Q: What surface of the target does this nanobody cover?

A: Mostly a set of strands, with neighbouring loops and a little helix, on a clan AA aspartic protease from the TACK group.

Q: Here is the target: MSCSESYDEARRPPAPKVAAELENPVTGRGLKTALYLDTGFDGTILLTSDLWEKLELGLAELDEDVYALHGGYLPVRLTPALARVSICGAWRGLVKVYLHPLARRALLGRGIVNRLYAYLAGPEGRLVVSRAPLGPGGPPGARNKCQKPGV

And the starting nanobody: QVQLVETGGGLVQAGGSLRLSCAASGRTSSPSIMAWFRQAPGTEREFVALIIKTGAAVYADSVKGRFVISRDNDKNMAYLQMNSLKSEDTAIYYCGASLWLDIDDDNPEADIDYWGQGTQVTVSS

Computed backbone of the complex, before any changes:
Amino acid sequence: MSCSESYDEARRPPAPKVAAELENPVTGRGLKTALYLDTGFDGTILLTSDLWEKLELGLAELDEDVYALHGGYLPVRLTPALARVSICGAWRGLVKVYLHPLARRALLGRGIVNRLYAYLAGPEGRLVVSRAPLGPGGPPGARNKCQKPGV
Amino acid sequence: QVQLVETGGGLVQAGGSLRLSCAASGRTSSPSIMAWFRQAPGTEREFVALIIKTGAAVYADSVKGRFVISRDNDKNMAYLQMNSLKSEDTAIYYCGASLWLDIDDDNPEADIDYWGQGTQVTVSS
């Protein structure tokens, strides 16, 4: 299963994002949101306080102490919880997710990205993700030296 | 290193109940996840249920409402109470444990670090 997602054109420069469905596996509370691709984040999914509260993830909270550096030097405690995740229908699983109390955007990190084949068609403003290997040149029609992005 | 031993399997009539137990032993700390999988002849091993240290549980759709997973962290035990059993529940049931939580629905076995030898459950009509 694969999907193709347009970048968030409201951001400067435009940012790759992917549609996701998140669910509290204890309560069944779910929602749909965008996750911004960030290979610099070494976890699975980073959540904002708003998404955390809407999902009631405090009821699926884990008892681990996890810290990250905000701005490279300020330690911030991340709150882990168990969540069911669907990444645009291409990947589904049950994973540990993290609340960052200062986060402004929800992120998709290496903990899930490393389980996918992801193709960034930057000139087209398009992200393609797949469970299966993409061809050596990427998805069909994704990149051509003479072809301009149609989006 | 964690060793897992399942008990409680057997033959049961359709509509009946069984309770499986899984004892985890070894020098490692208590596993983050304890889980049950099952495998019928000629099929791949499939997820049944898991439980984390806090007691939160997740179930496969096929068993939700009929099976209950529980856990005793002090004894490093996990239990699977199986009610309203059906012939399609016939399988070898494996206990699994992981130090990590992340389970890929399309390849859930790959995310389990330790497996027991399994216990047979047979549901007759």

How should I read the outcomes?

A: Every structure and outcome reflects a computed view of the interface, not a measurement. Each trial is compared with the parent, the best design so far. Numbering is sequential along each chain, not an antibody scheme.

Q: Is binding diminished in the Val58Leu/Asp104Trp variant?

A: Yes, it is predicted to weaken. In the parent, CDR2's Val58 rests against target Pro25 and Leu94, while CDR3's Asp104 hydrogen-bonds to target Trp91 and pairs with Arg131. Losing that charge may hurt, but the variant has no reliable pose, and neither swap can be singled out.

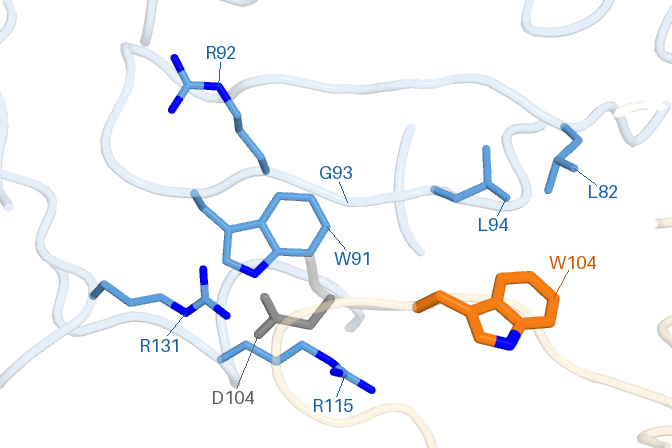
Asp104Trp near target Trp91 and Arg131, with the old side chain gray, the new one orange and target residues blue. The close-ups each come from a single predicted structure, whose polar contacts are dashed; some don't hold up in repeat predictions, and the text doesn't count them.

Q: What's the binding outcome of Ser98Thr/Asp105Glu?

A: No meaningful predicted shift. In CDR3, position 98 makes no consistent contact either way. Glu105 keeps the salt bridge to target Arg84 and adds one to Arg92, but the parent stays.

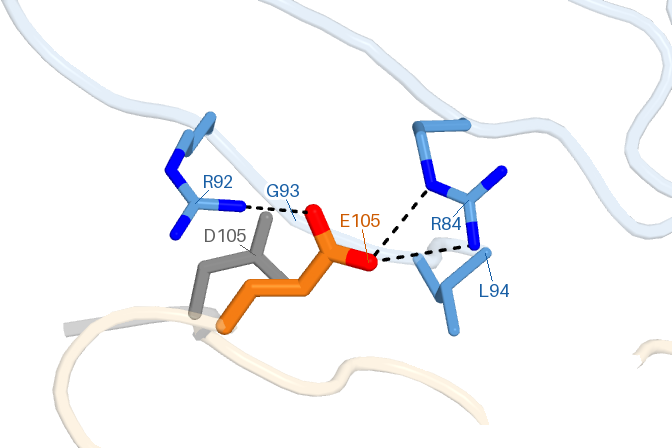
Asp105Glu beside target Arg84 and Arg92.

Q: If we introduce Ile103Val, should we expect an improvement?

A: No, expect a decline. Ile103 in CDR3 makes a backbone-to-backbone hydrogen bond with target Leu94. Valine could make it too, so that contact doesn't explain why the variant's placement becomes uncertain.

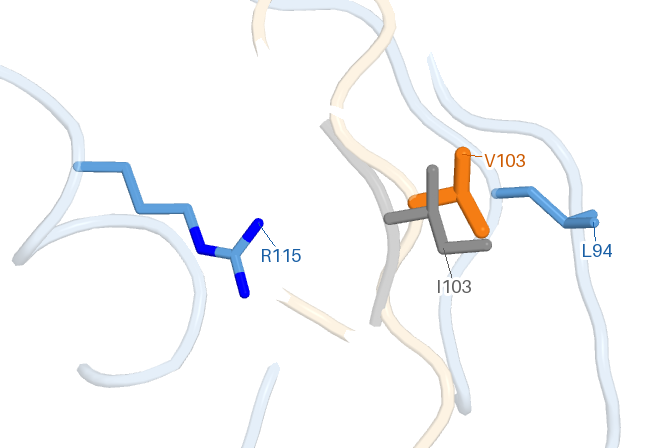
Ile103Val with target Leu94 and Arg115.

Q: How does Ile103Phe look for binding?

A: Poor; modelled binding deteriorates, and no dependable pose emerges. The aromatic ring may fit badly where the binder's backbone meets target Leu94.

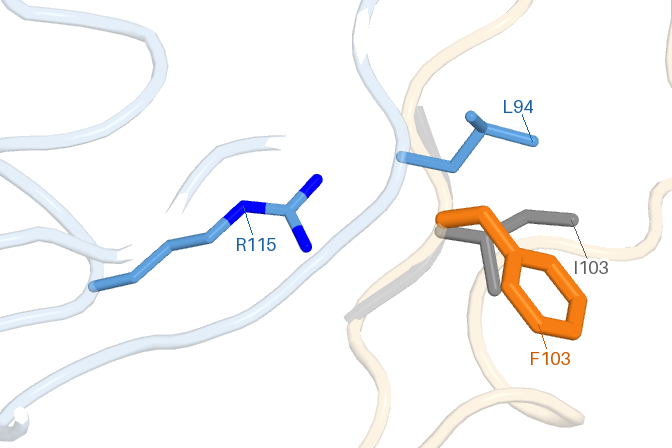
Ile103Phe with target Leu94 and Arg115.

Q: Can you tell me whether Asp105Glu alone damages the interface?

A: No, it is predicted to benefit binding, and becomes the parent. The longer acid bridges both target Arg84 and Arg92, and binder Asp106 also pairs with Arg92. The pose shifts: binder Ile52 moves from target Leu62 to Leu82, and binder Val58 leaves target Leu94. Extra reach seems to suit these arginines, and Ser98Thr may mask that benefit in the earlier pair.

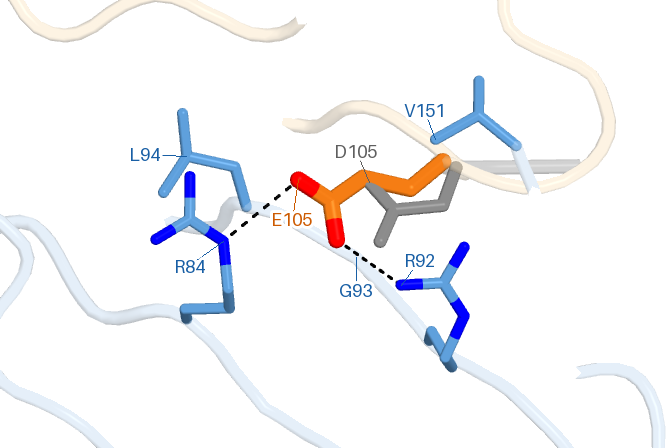
Asp105Glu with target Arg84, Arg92 and Gly93.

Q: Does Val58Leu/Pro108Arg diminish binding?

A: Yes, in the prediction. The parent's Val58 only grazes target Arg84, and CDR3's Pro108 has no lasting contact. Losing proline's rigidity or adding positive charge against an arginine-rich surface could hurt, but without a trustworthy pose the cause is unclear.

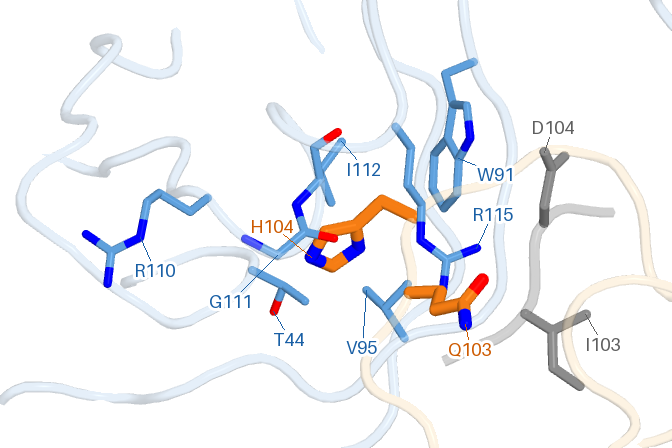
Ile103Gln/Asp104His overlaid on the parent's pose, near target Trp91, Val95 and Arg115.

Q: What's the outcome of Ile103Gln/Asp104His, which comes just before that trial, on the same parent?

A: A large predicted reduction, with no settled pose. The parent's Ile103 bonds to the backbone of target Leu94, and its Asp104 engages target Trp91 and Arg131. Removing a hydrophobic side chain and an acid together may unsettle this stretch, though their shares can't be separated.

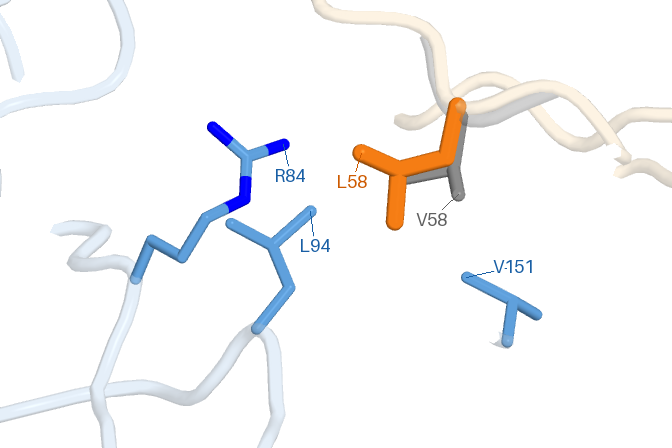
Val58Leu overlaid on the parent's pose, near target Arg84 and Leu94.

Q: Should we expect Ile103Val to improve the parent that carries Glu105?

A: No, expect no meaningful change. Val103 preserves the backbone bond to target Leu94. The stronger neighbouring charge network may cushion a swap that the starting design tolerates poorly. Ile103 stays.

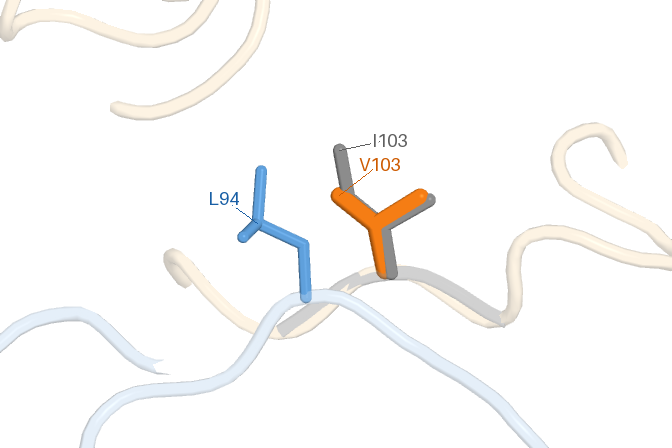
Ile103Val beside target Leu94.

Q: How does Ala56Ile look?

A: Promising: predicted binding improves. In CDR2, alanine scarcely reaches target Leu82, whereas isoleucine nestles against Pro25, Val26 and Leu82. It probably fills out this hydrophobic patch, although binder Leu101 loses contact with Leu82. Ile56 is carried forward.

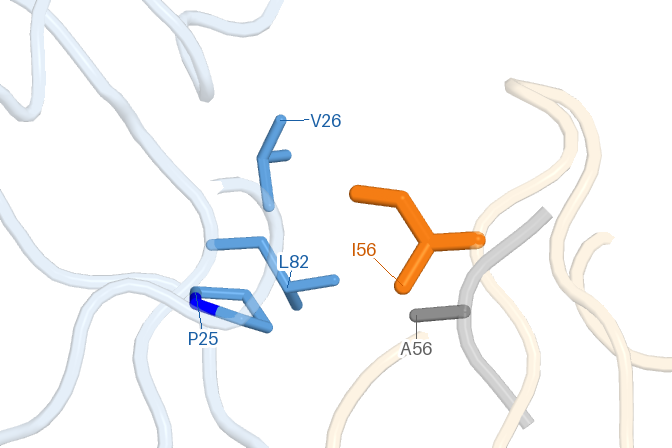
Ala56Ile with target Pro25, Val26 and Leu82.

Q: Does Ile103Ala damage the interface?

A: Yes, computed binding suffers badly, and the pose becomes unreliable. Ile103's bond to target Leu94 uses only backbone atoms, so its side chain may help indirectly, shaping the loop in a way alanine cannot.

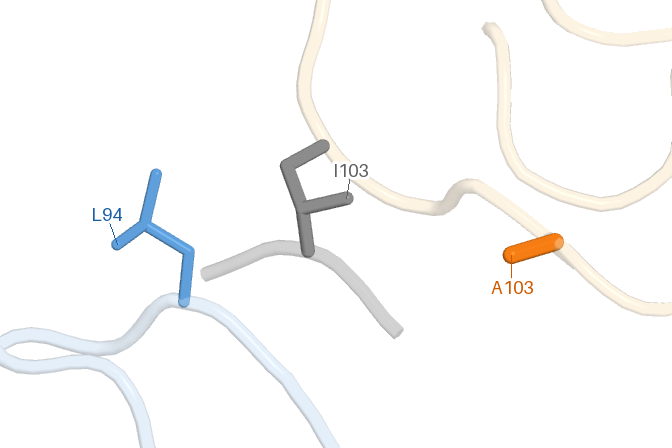
Ile103Ala overlaid on the parent's pose, beside target Leu94.

Q: Is binding diminished with Leu101Phe?

A: No; it is predicted to be enhanced. This CDR3 leucine lies against target Leu62, while phenylalanine spans both Leu62 and Leu82. The broader ring plausibly covers more hydrophobic surface, and it joins the parent.

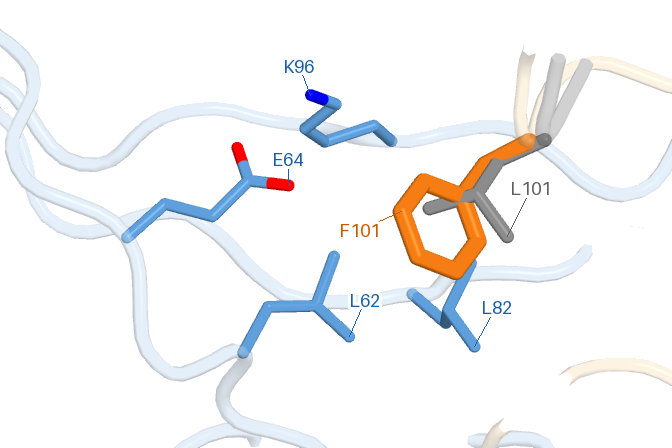
Leu101Phe among target Leu62, Glu64, Leu82 and Lys96.

Q: What's the binding outcome of Ile52Thr/Val58Leu?

A: A predicted improvement, and both CDR2 swaps are kept. The smaller Thr52 retains target Leu82 but gives up Leu94. Leu58 presses against target Arg84 and Leu94, which valine only brushes. The two may share the space better, but neither earns the credit alone, especially as Val58Leu also appears in two losing pairs.

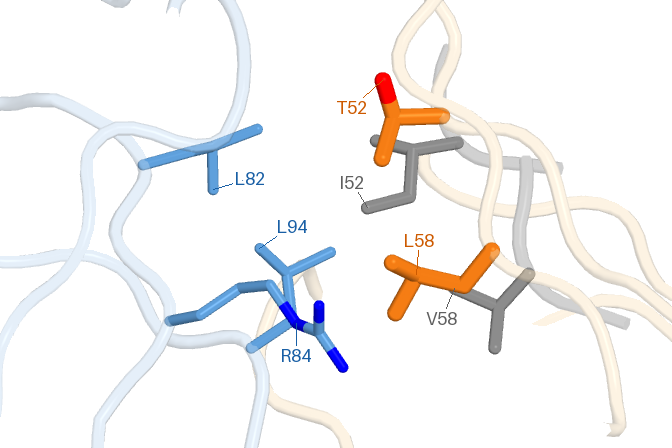
Ile52Thr/Val58Leu with target Leu82, Arg84 and Leu94.

Q: If we introduce Asp102Tyr, should the binder improve?

A: No, expect a steep decline. CDR3's Asp102 touches target Val95 and hydrogen-bonds to the backbone of Lys96. Tyrosine contacts target Thr44, Trp91, Val95 and Arg115, but loses that bond. Wider packing apparently cannot replace a small, well-placed acid.

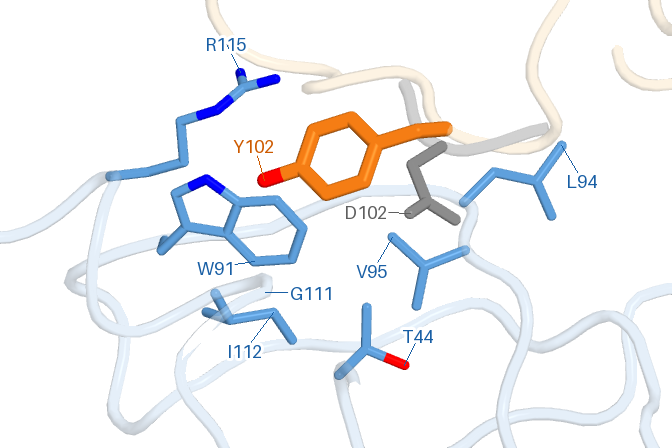
Asp102Tyr among target Thr44, Trp91, Val95 and Arg115.

Q: How does Thr52Ser/Asp106Trp look for binding?

A: Poor; predicted binding deteriorates. Ser52 hardly reaches target Leu82, where threonine sits snugly. In CDR3, Trp106 spreads across target residues including Ala90 and Trp91, but forfeits the acid's salt bridges to Arg92 and Arg131. Binder Asp104 also loses its hydrogen bond to Trp91. Either swap could be responsible.

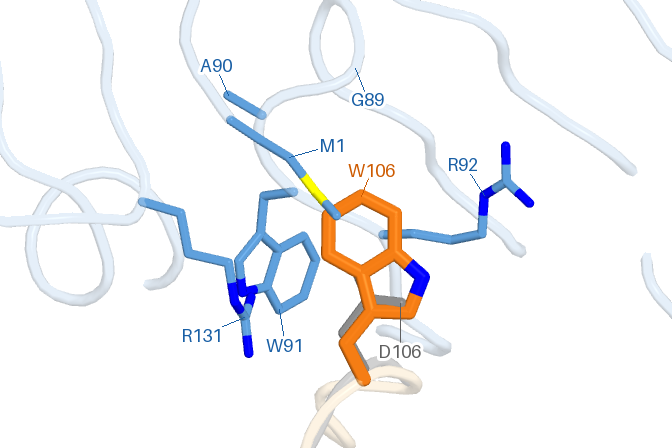
Asp106Trp near target Ala90, Trp91, Arg92 and Arg131.

Q: Can you tell me whether Asp102Lys damages the interface?

A: Yes, modelled binding suffers greatly. The bond to target Lys96's backbone disappears, and lysine brings positive charge close to target Arg115. Binder Thr52 and Ile56 also slip off target Leu82. Repulsion may contribute, but the lost acid and its hydrogen bond are common to both lysine and tyrosine.

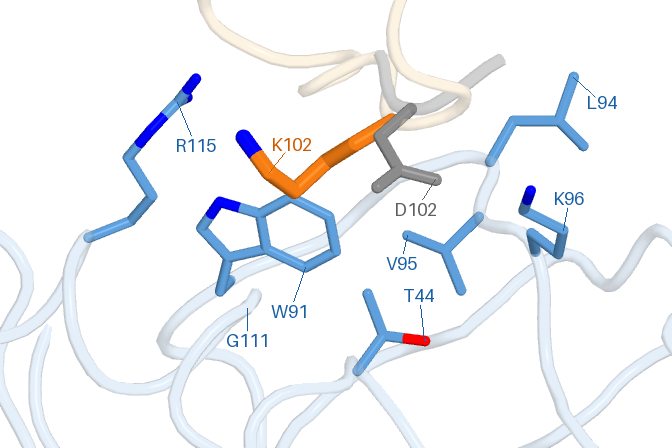
Asp102Lys with target Val95, Lys96 and Arg115.

Q: Is binding diminished in the Phe101Tyr/Asn107Asp variant?

A: No; predicted binding is enhanced, and both swaps are kept. Tyr101 holds target Leu62 and Leu82 and adds Lys96. CDR3's position 107 only skims target Arg131 before and after, though an acid may suit that positive neighbourhood. Their contributions aren't isolated.

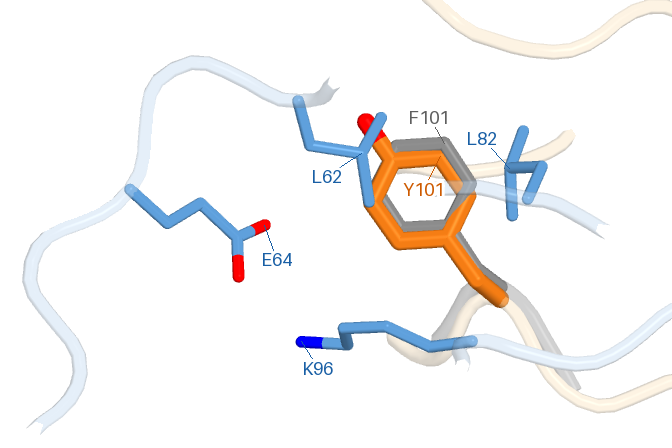
Phe101Tyr among target Leu62, Glu64, Leu82 and Lys96.

Q: Which design is best overall?

A: The one carrying Ile52Thr/Ala56Ile/Val58Leu/Leu101Tyr/Asp105Glu/Asn107Asp. It is predicted to bind far better than the start, with a confidently modelled interface.

Its sequence: QVQLVETGGGLVQAGGSLRLSCAASGRTSSPSIMAWFRQAPGTEREFVALITKTGIALYADSVKGRFVISRDNDKNMAYLQMNSLKSEDTAIYYCGASLWYDIDEDDPEADIDYWGQGTQVTVSS

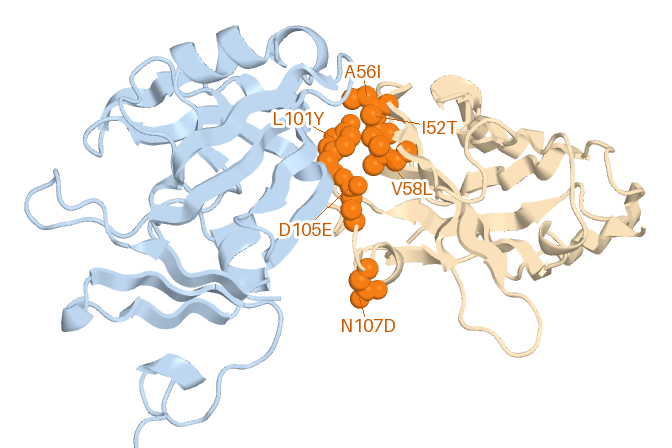
The final complex, with the target pale blue, the binder pale orange and side chains that differ from the start as orange spheres.

Q: What does this target want from a binder?

A: The predictions favor an acidic CDR3 whose backbone, at 103 and 105, pairs with target Leu94 and Arg92. Binder Asp102 bonds to the backbone of target Lys96, while binder Asp104, Glu105, Asp106 and Asp111 meet the target's arginines, with glutamate's extra reach preferred at 105.

They also favor covering the hydrophobic patch around target Leu82, using isoleucine at binder position 56 and an aromatic ring at 101. The binder's Thr52 with Leu58, and Tyr101 with Asp107, are supported as pairs.

They argue against replacing Asp102 with a bulky or positive residue, or moving far from isoleucine at 103. Aromatics at 104 and 106 also look unfavorable, though that evidence comes only from paired swaps.